Designing a minibinder against an Arthrobacter PIN domain protein

A phenylalanine in a loop, set among helices rich in alanine and leucine, marked the modelled binding site. The target was a predicted nucleic acid-binding protein from Arthrobacter that contains a PIN domain.

Target sequence: MNIMDSDVLLAMIGSENGEIEEWVKQLSGKPHTSALAVAEVYAAIRRAPDTLFREARYRALQGALDGILHRRVLPFDQNAARELASLALTPHPDGGTFALATLIPSATARVLGMKIATARPEDFFGIDVELEVLTLGS

Starting minibinder, 76 residues: HSKGKHTKKKLKELRKLKAKLTKKVEQNALEIAKDYGKLQKNGFDEKVAKDLQKALRSMEKNAAEFHATAREEAKN

This is the structural model for those sequences.
Amino acid sequence: MNIMDSDVLLAMIGSENGEIEEWVKQLSGKPHTSALAVAEVYAAIRRAPDTLFREARYRALQGALDGILHRRVLPFDQNAARELASLALTPHPDGGTFALATLIPSATARVLGMKIATARPEDFFGIDVELEVLTLGS
Amino acid sequence: HSKGKHTKKKLKELRKLKAKLTKKVEQNALEIAKDYGKLQKNGFDEKVAKDLQKALRSMEKNAAEFHATAREEAKN
């Protein structure tokens, strides 16, 4: 079972339909997302200035949650929160910091024993999680 | 007393700041989980989503400051 990170979810709601089907075919199991990834996508949509754009993206997000994900939004409880805090304090291998878009799915995946579906596996180097790499355009 | 290394007082202050930032990151994570629970239970609420976004940004800021502080401490 796989968790989509927030970048994959954001790309899915903004992509052409054919790309979405190709992404789903690459997964070894049914896709899931986290509510934190969903909230991050809402925040990204909210920051856009154009009202019609925002309404279209909210509708696309709702369609993806209902249609593609079949309401597989994973919980984020106190155990996931402790894991997120621990990961946020972990040094990045090259001396920087991990983005929260990386840490949120990582915390959930570690607590629930799941893989992360990602098109950017390098973002997770230094975090002990299993990845399922998506090959959607380099 | 500062020959590329910190004084005892500076090290104590760096360690105190690091501990404070650790607590802030932990608090950020708990607030994130609380706001998440509201969204999952009640569905989308713009105010709660905004609060969640604020907590996420605050955690990013506090974690970045923690790492900068840790790097400064490690110069000893």

That phenylalanine, target F76, lay against the binder's first helix, while a loop and a second helix supplied the rest of the interface. All structures and binding effects described here were computed, and none was measured. Each candidate carried one binder mutation and was compared with the template, the best design up to that point.

1. V25->F came out far behind in the prediction. In the first helix, V25 had rested against target A85 and L89, and with phenylalanine the binder could not be placed with confidence. The ring was probably too large for the space, and valine was kept.

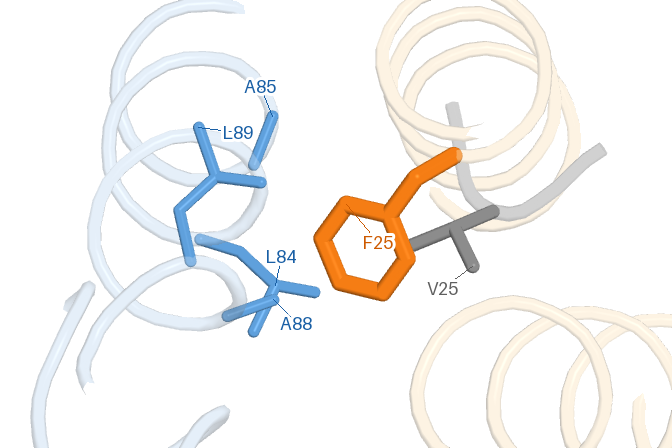
V25->F beside target A85 and L89, with the old side chain in gray, the new one in orange and target residues in blue. The close-ups each come from a single predicted structure, whose polar contacts are dashed; some don't hold up in repeat predictions, and the text doesn't count them.

2. H67->V was expected to hurt binding. H67, in the second helix, had touched target L89, T90 and T97 and formed a hydrogen bond to the backbone of target A88. Valine touched target P91 and T97 but offered no polar group, a possible drawback so near the target's backbone. It was not adopted.

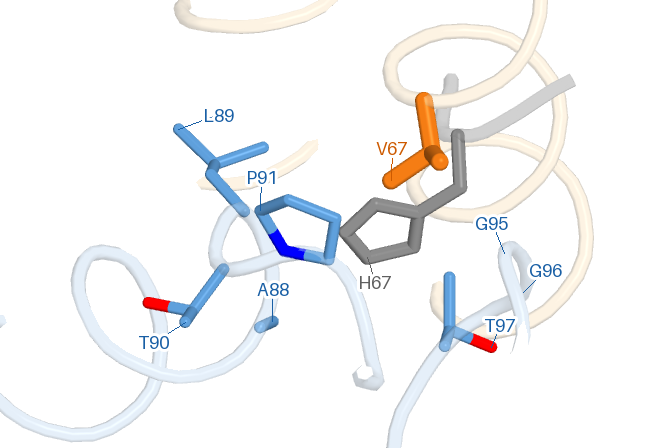
H67->V with target A88, L89, T90, P91 and T97.

3. For H67->L, the predicted effect was negative. Like valine, leucine lost the hydrogen bond and lay against target P91 and T97. A longer hydrocarbon side chain thus appeared to be no remedy, and histidine stayed.

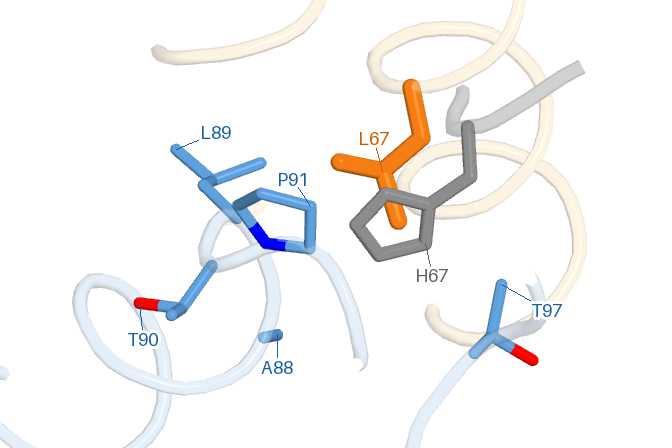
H67->L near target A88, L89, T90, P91 and T97.

4. A64->H left the prediction about level. Both residues only grazed target T97 from the second helix, and the neighbouring binder A63 lost its contact with target A88. The larger side chain found no new partner, and the template stood.

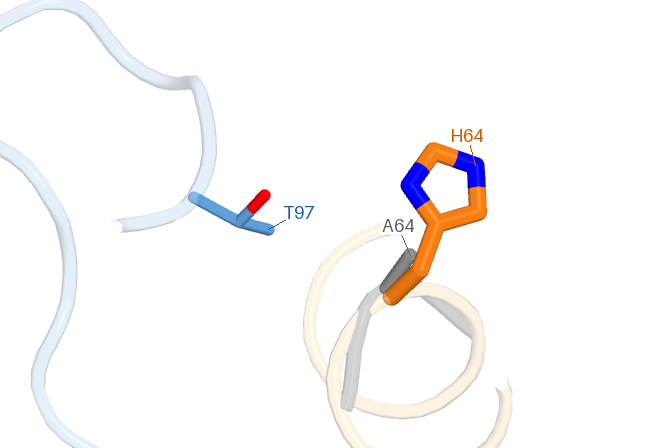
A64->H beside target T97.

5. A49->Y came out far ahead in the prediction. Alanine, early in the second helix, had made no lasting contact, whereas tyrosine reached target A39, E40 and A43. Binder Y36 also gained a hydrogen bond to target S34. The small target alanines probably left a shallow surface that a broad ring could cover. This candidate became the template.

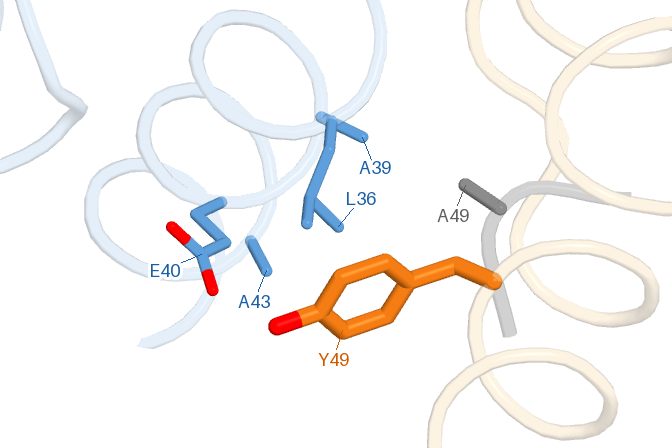
A49->Y with target L36, A39, E40 and A43.

6. The predicted effect of A29->M was strongly negative. A29, in the first helix, had sat against target A81, and methionine left the model without a reliable binding arrangement. Facing alanines allow helices to approach closely, so a long side chain may have forced them apart. Alanine was retained.

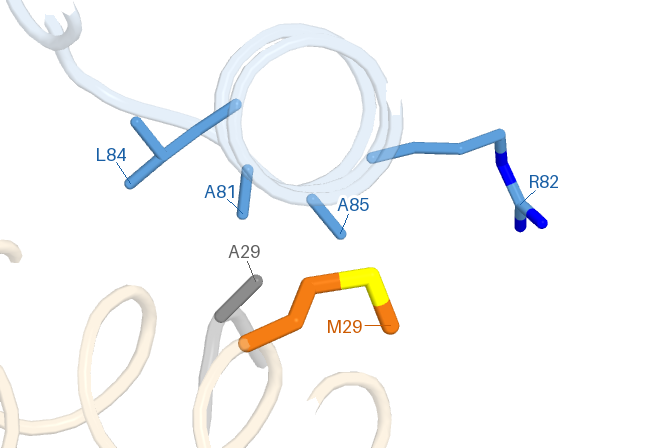
A29->M near target A81, R82, L84 and A85.

7. F44->R was expected neither to help nor to hurt. From the binder's loop, phenylalanine had touched target A39, Y42 and R46. Arginine kept the Y42 contact and formed a hydrogen bond to R46 through its own backbone, while binder I32 gained contact with target F76. These gains may have offset the lost packing, and F44 stayed.

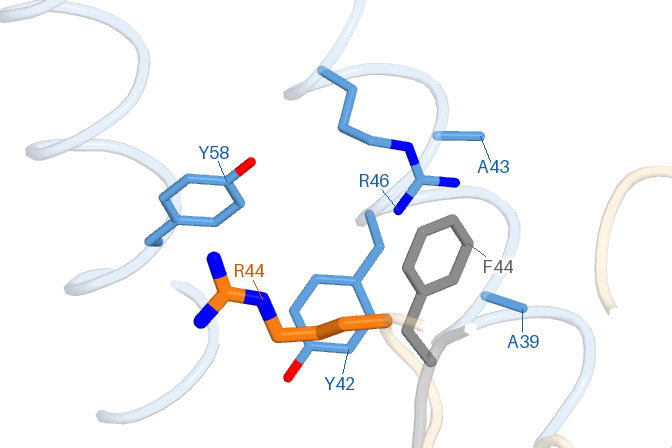
F44->R with target A39, Y42, A43 and R46.

8. With L39->F, the prediction scarcely moved. Leucine in the first helix had only brushed target A35 and A39. Phenylalanine settled against the latter, and binder I32 met target F76. However, binder Y36 lost its hydrogen bonds to target S34 and the A35 backbone, and binder Q40 lost contact with A35. The ring seemed to gain at its neighbours' expense and was not kept.

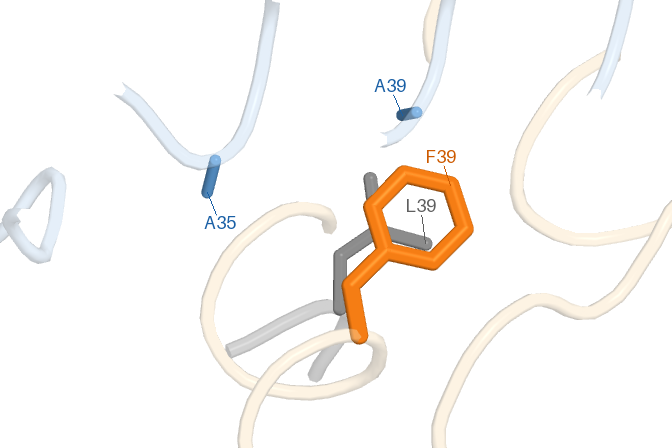
L39->F beside target A35 and A39.

9. L56->M was expected to help binding. Leucine in the second helix had touched only target L100, while methionine also reached target L36 and I104. Binder E60 gained a hydrogen bond to the backbone of target L100. A longer, flexible side chain probably followed this hydrophobic surface better than a branched one. M56 joined Y49 in the template.

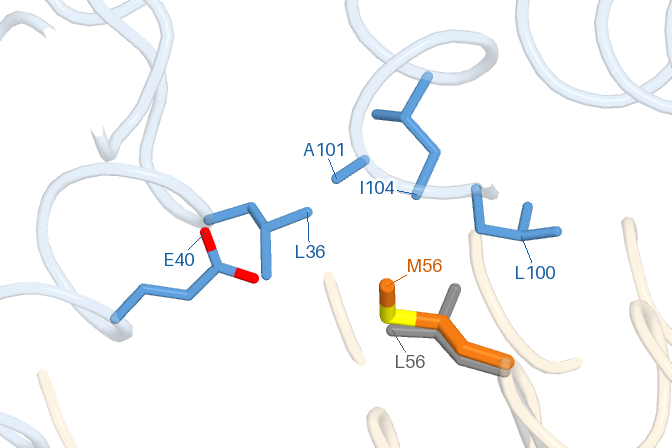
L56->M among target L36, L100, A101 and I104.

10. A33->S had a neutral predicted effect. Either residue lay against target F76 from the first helix, although binder M59 lost its contact with target L100 in the candidate. Serine was apparently small enough to fit, but its hydroxyl found no target partner. The template was unchanged.

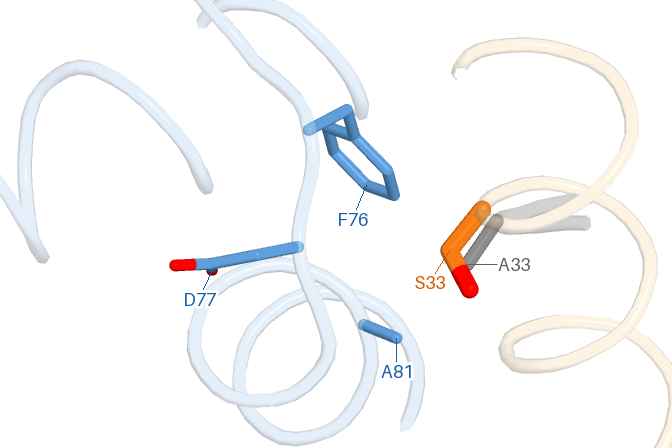
A33->S near target F76, D77 and A81.

11. R71->H came out about even in the prediction. Arginine, late in the second helix, had formed a hydrogen bond to the backbone of target G95, and histidine made no persistent contact. That peripheral bond therefore seemed to contribute little. R71 remained.

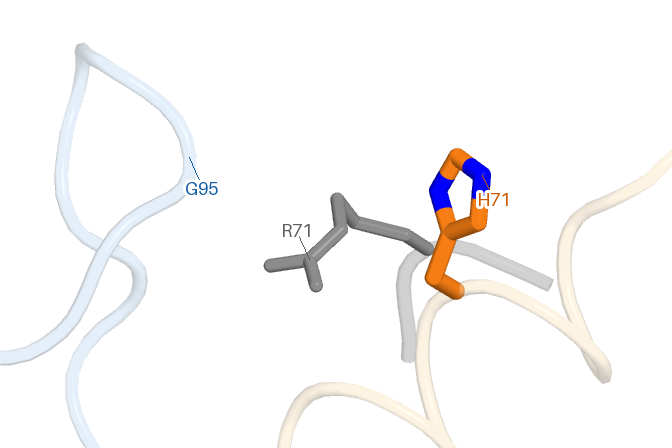
R71->H beside target G95.

12. Little change was predicted for F66->Y. Both rings rested on target L89 from the second helix, and the added hydroxyl brought no new interaction. Phenylalanine was kept.

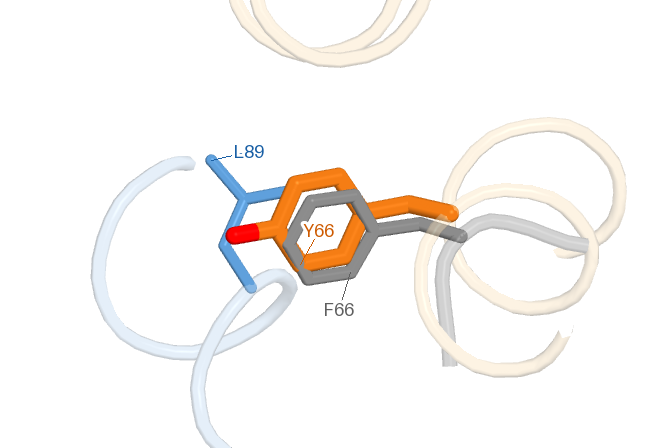
F66->Y next to target L89.

13. The reversion Y49->A came out behind in the prediction. Removing the ring ended its contacts with target A39, E40 and A43. Binder Y36 also lost target P75, binder F44 lost target A39, and binder E60 lost its hydrogen bond to target L100. Tyrosine thus appeared to steady the wider interface, and it stayed in the template.

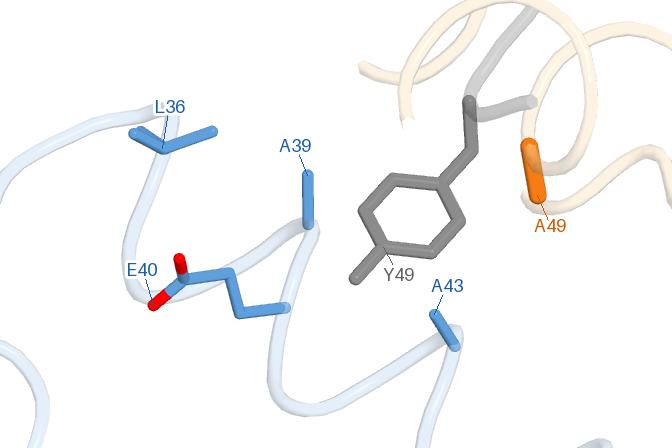
Y49->A with target L36, A39, E40 and A43.

14. T22->I made no appreciable difference to predicted binding. Threonine in the first helix already touched target L89, and isoleucine did the same. A more hydrophobic residue seemed to add little here, so T22 was retained.

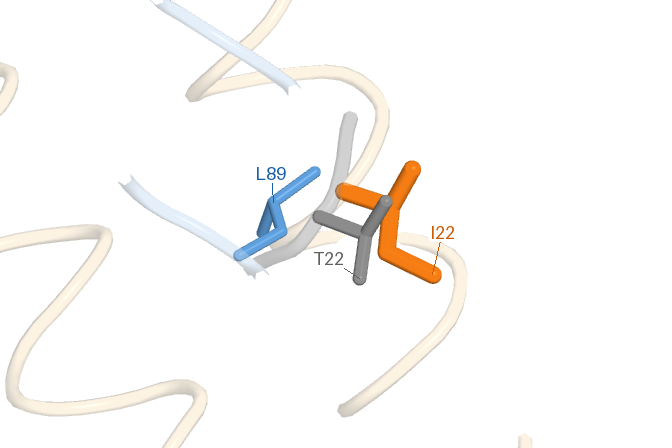
T22->I beside target L89.

15. For Y36->L, the predicted effect was positive. Tyrosine in the first helix had formed hydrogen bonds to target S34 and the backbones of target A35 and L74. Leucine gave up these bonds and the contact with target P75, but still lay against target A35, L36 and F76, while binder Q40 now touched P75. The contacts alone did not explain the gain, though a compact nonpolar residue may have fitted more easily. The mutation entered the template.

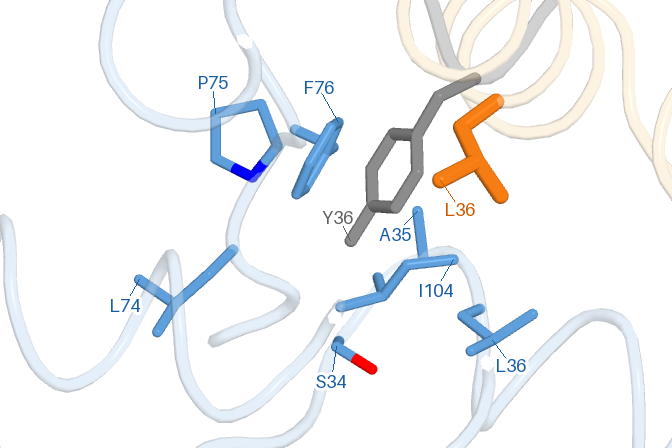
Y36->L among target S34, A35, L36, L74, P75 and F76.

16. Q40->H finished level with the template in the prediction. Near the end of the first helix, both residues touched target A35 and P75 and formed a hydrogen bond to the backbone of target V73, against which histidine also packed. Binder I32 exchanged target F76 for L84, and binder H67 gained target P91. Histidine seemed an equivalent substitute and was not carried forward.

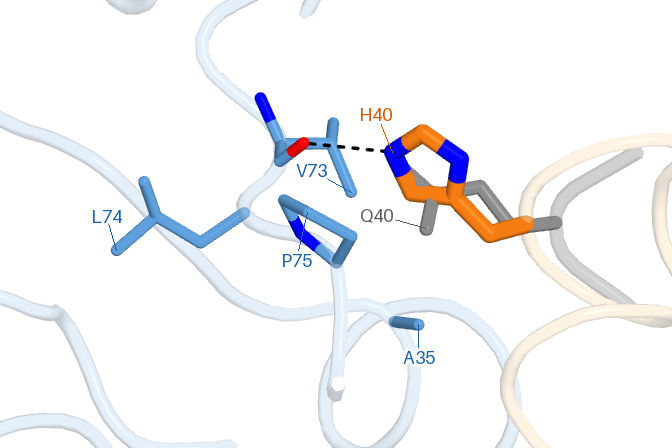
Q40->H with target A35, V73, L74 and P75.

17. Y49->H was expected to leave binding much the same. Histidine kept the contact with target A43 and replaced packing against target A39 and E40 with a hydrogen bond to E40. The polar interaction may have compensated for the smaller ring, which alanine could not have done. Y49 stayed.

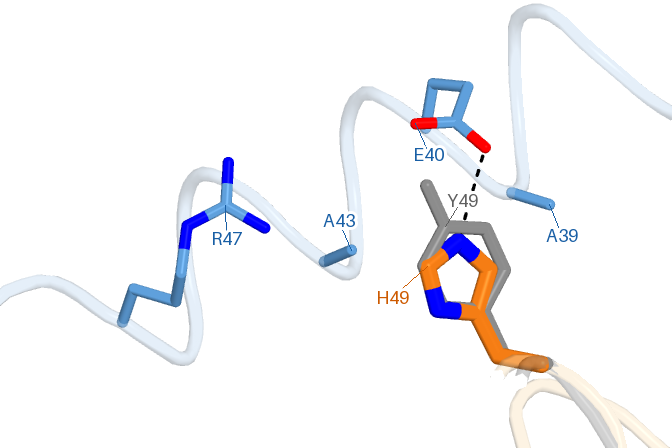
Y49->H near target A39, E40, A43 and R47.

18. The predicted effect of H67->T was negligible. Threonine lost the hydrogen bond to target A88 and the packing against target L89 and T90, and only skimmed target T97. Loss of that bond alone therefore could not account for the valine and leucine results. The position may have preferred a polar residue, although the template had also changed since those candidates. H67 was kept.

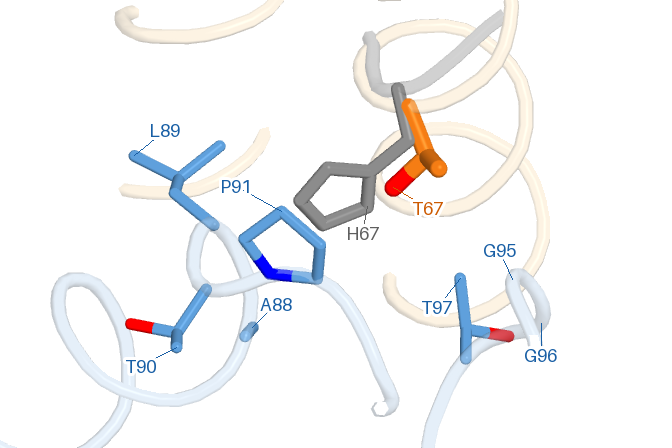
H67->T with target A88, L89, T90 and T97.

The best design combined A49->Y, L56->M and Y36->L. It came out far ahead of the starting design in the prediction, with a confidently modelled interface.

Final sequence: HSKGKHTKKKLKELRKLKAKLTKKVEQNALEIAKDLGKLQKNGFDEKVYKDLQKAMRSMEKNAAEFHATAREEAKN

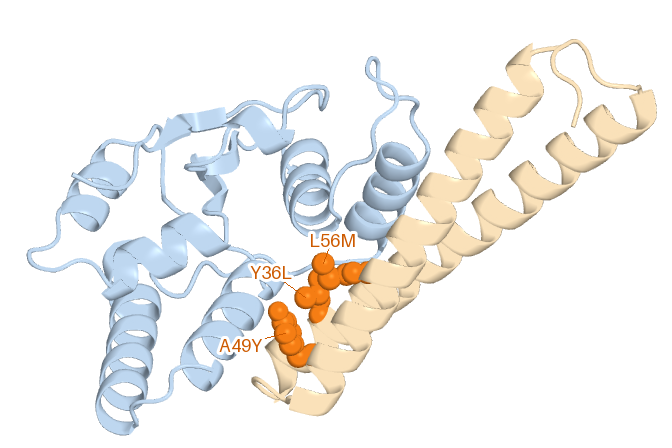
The final complex, with the target in pale blue, the binder in pale orange and the side chains changed from the start as orange spheres.

The predictions favored a largely hydrophobic interface with side chains sized to the available space. In the binder's first helix, this meant small residues at V25 and A29, facing target A81, L84, A85 and L89. Binder I32, A33 and L36 gathered around target F76, with leucine preferred to tyrosine at position 36. In the second helix, the predictions favored a ring at position 49, either tyrosine or histidine, beside target E40 and A43, and a flexible methionine at position 56 against target L100, A101 and I104.

Around these positions, the predictions accepted glutamine or histidine at binder position 40, phenylalanine or arginine at 44, and polar histidine or threonine at 67. They were indifferent to the mutations tried at 22, 33, 39, 64, 66 and 71. They disfavored alanine at 49, valine or leucine at 67 and, most strongly, added bulk at 25 or 29.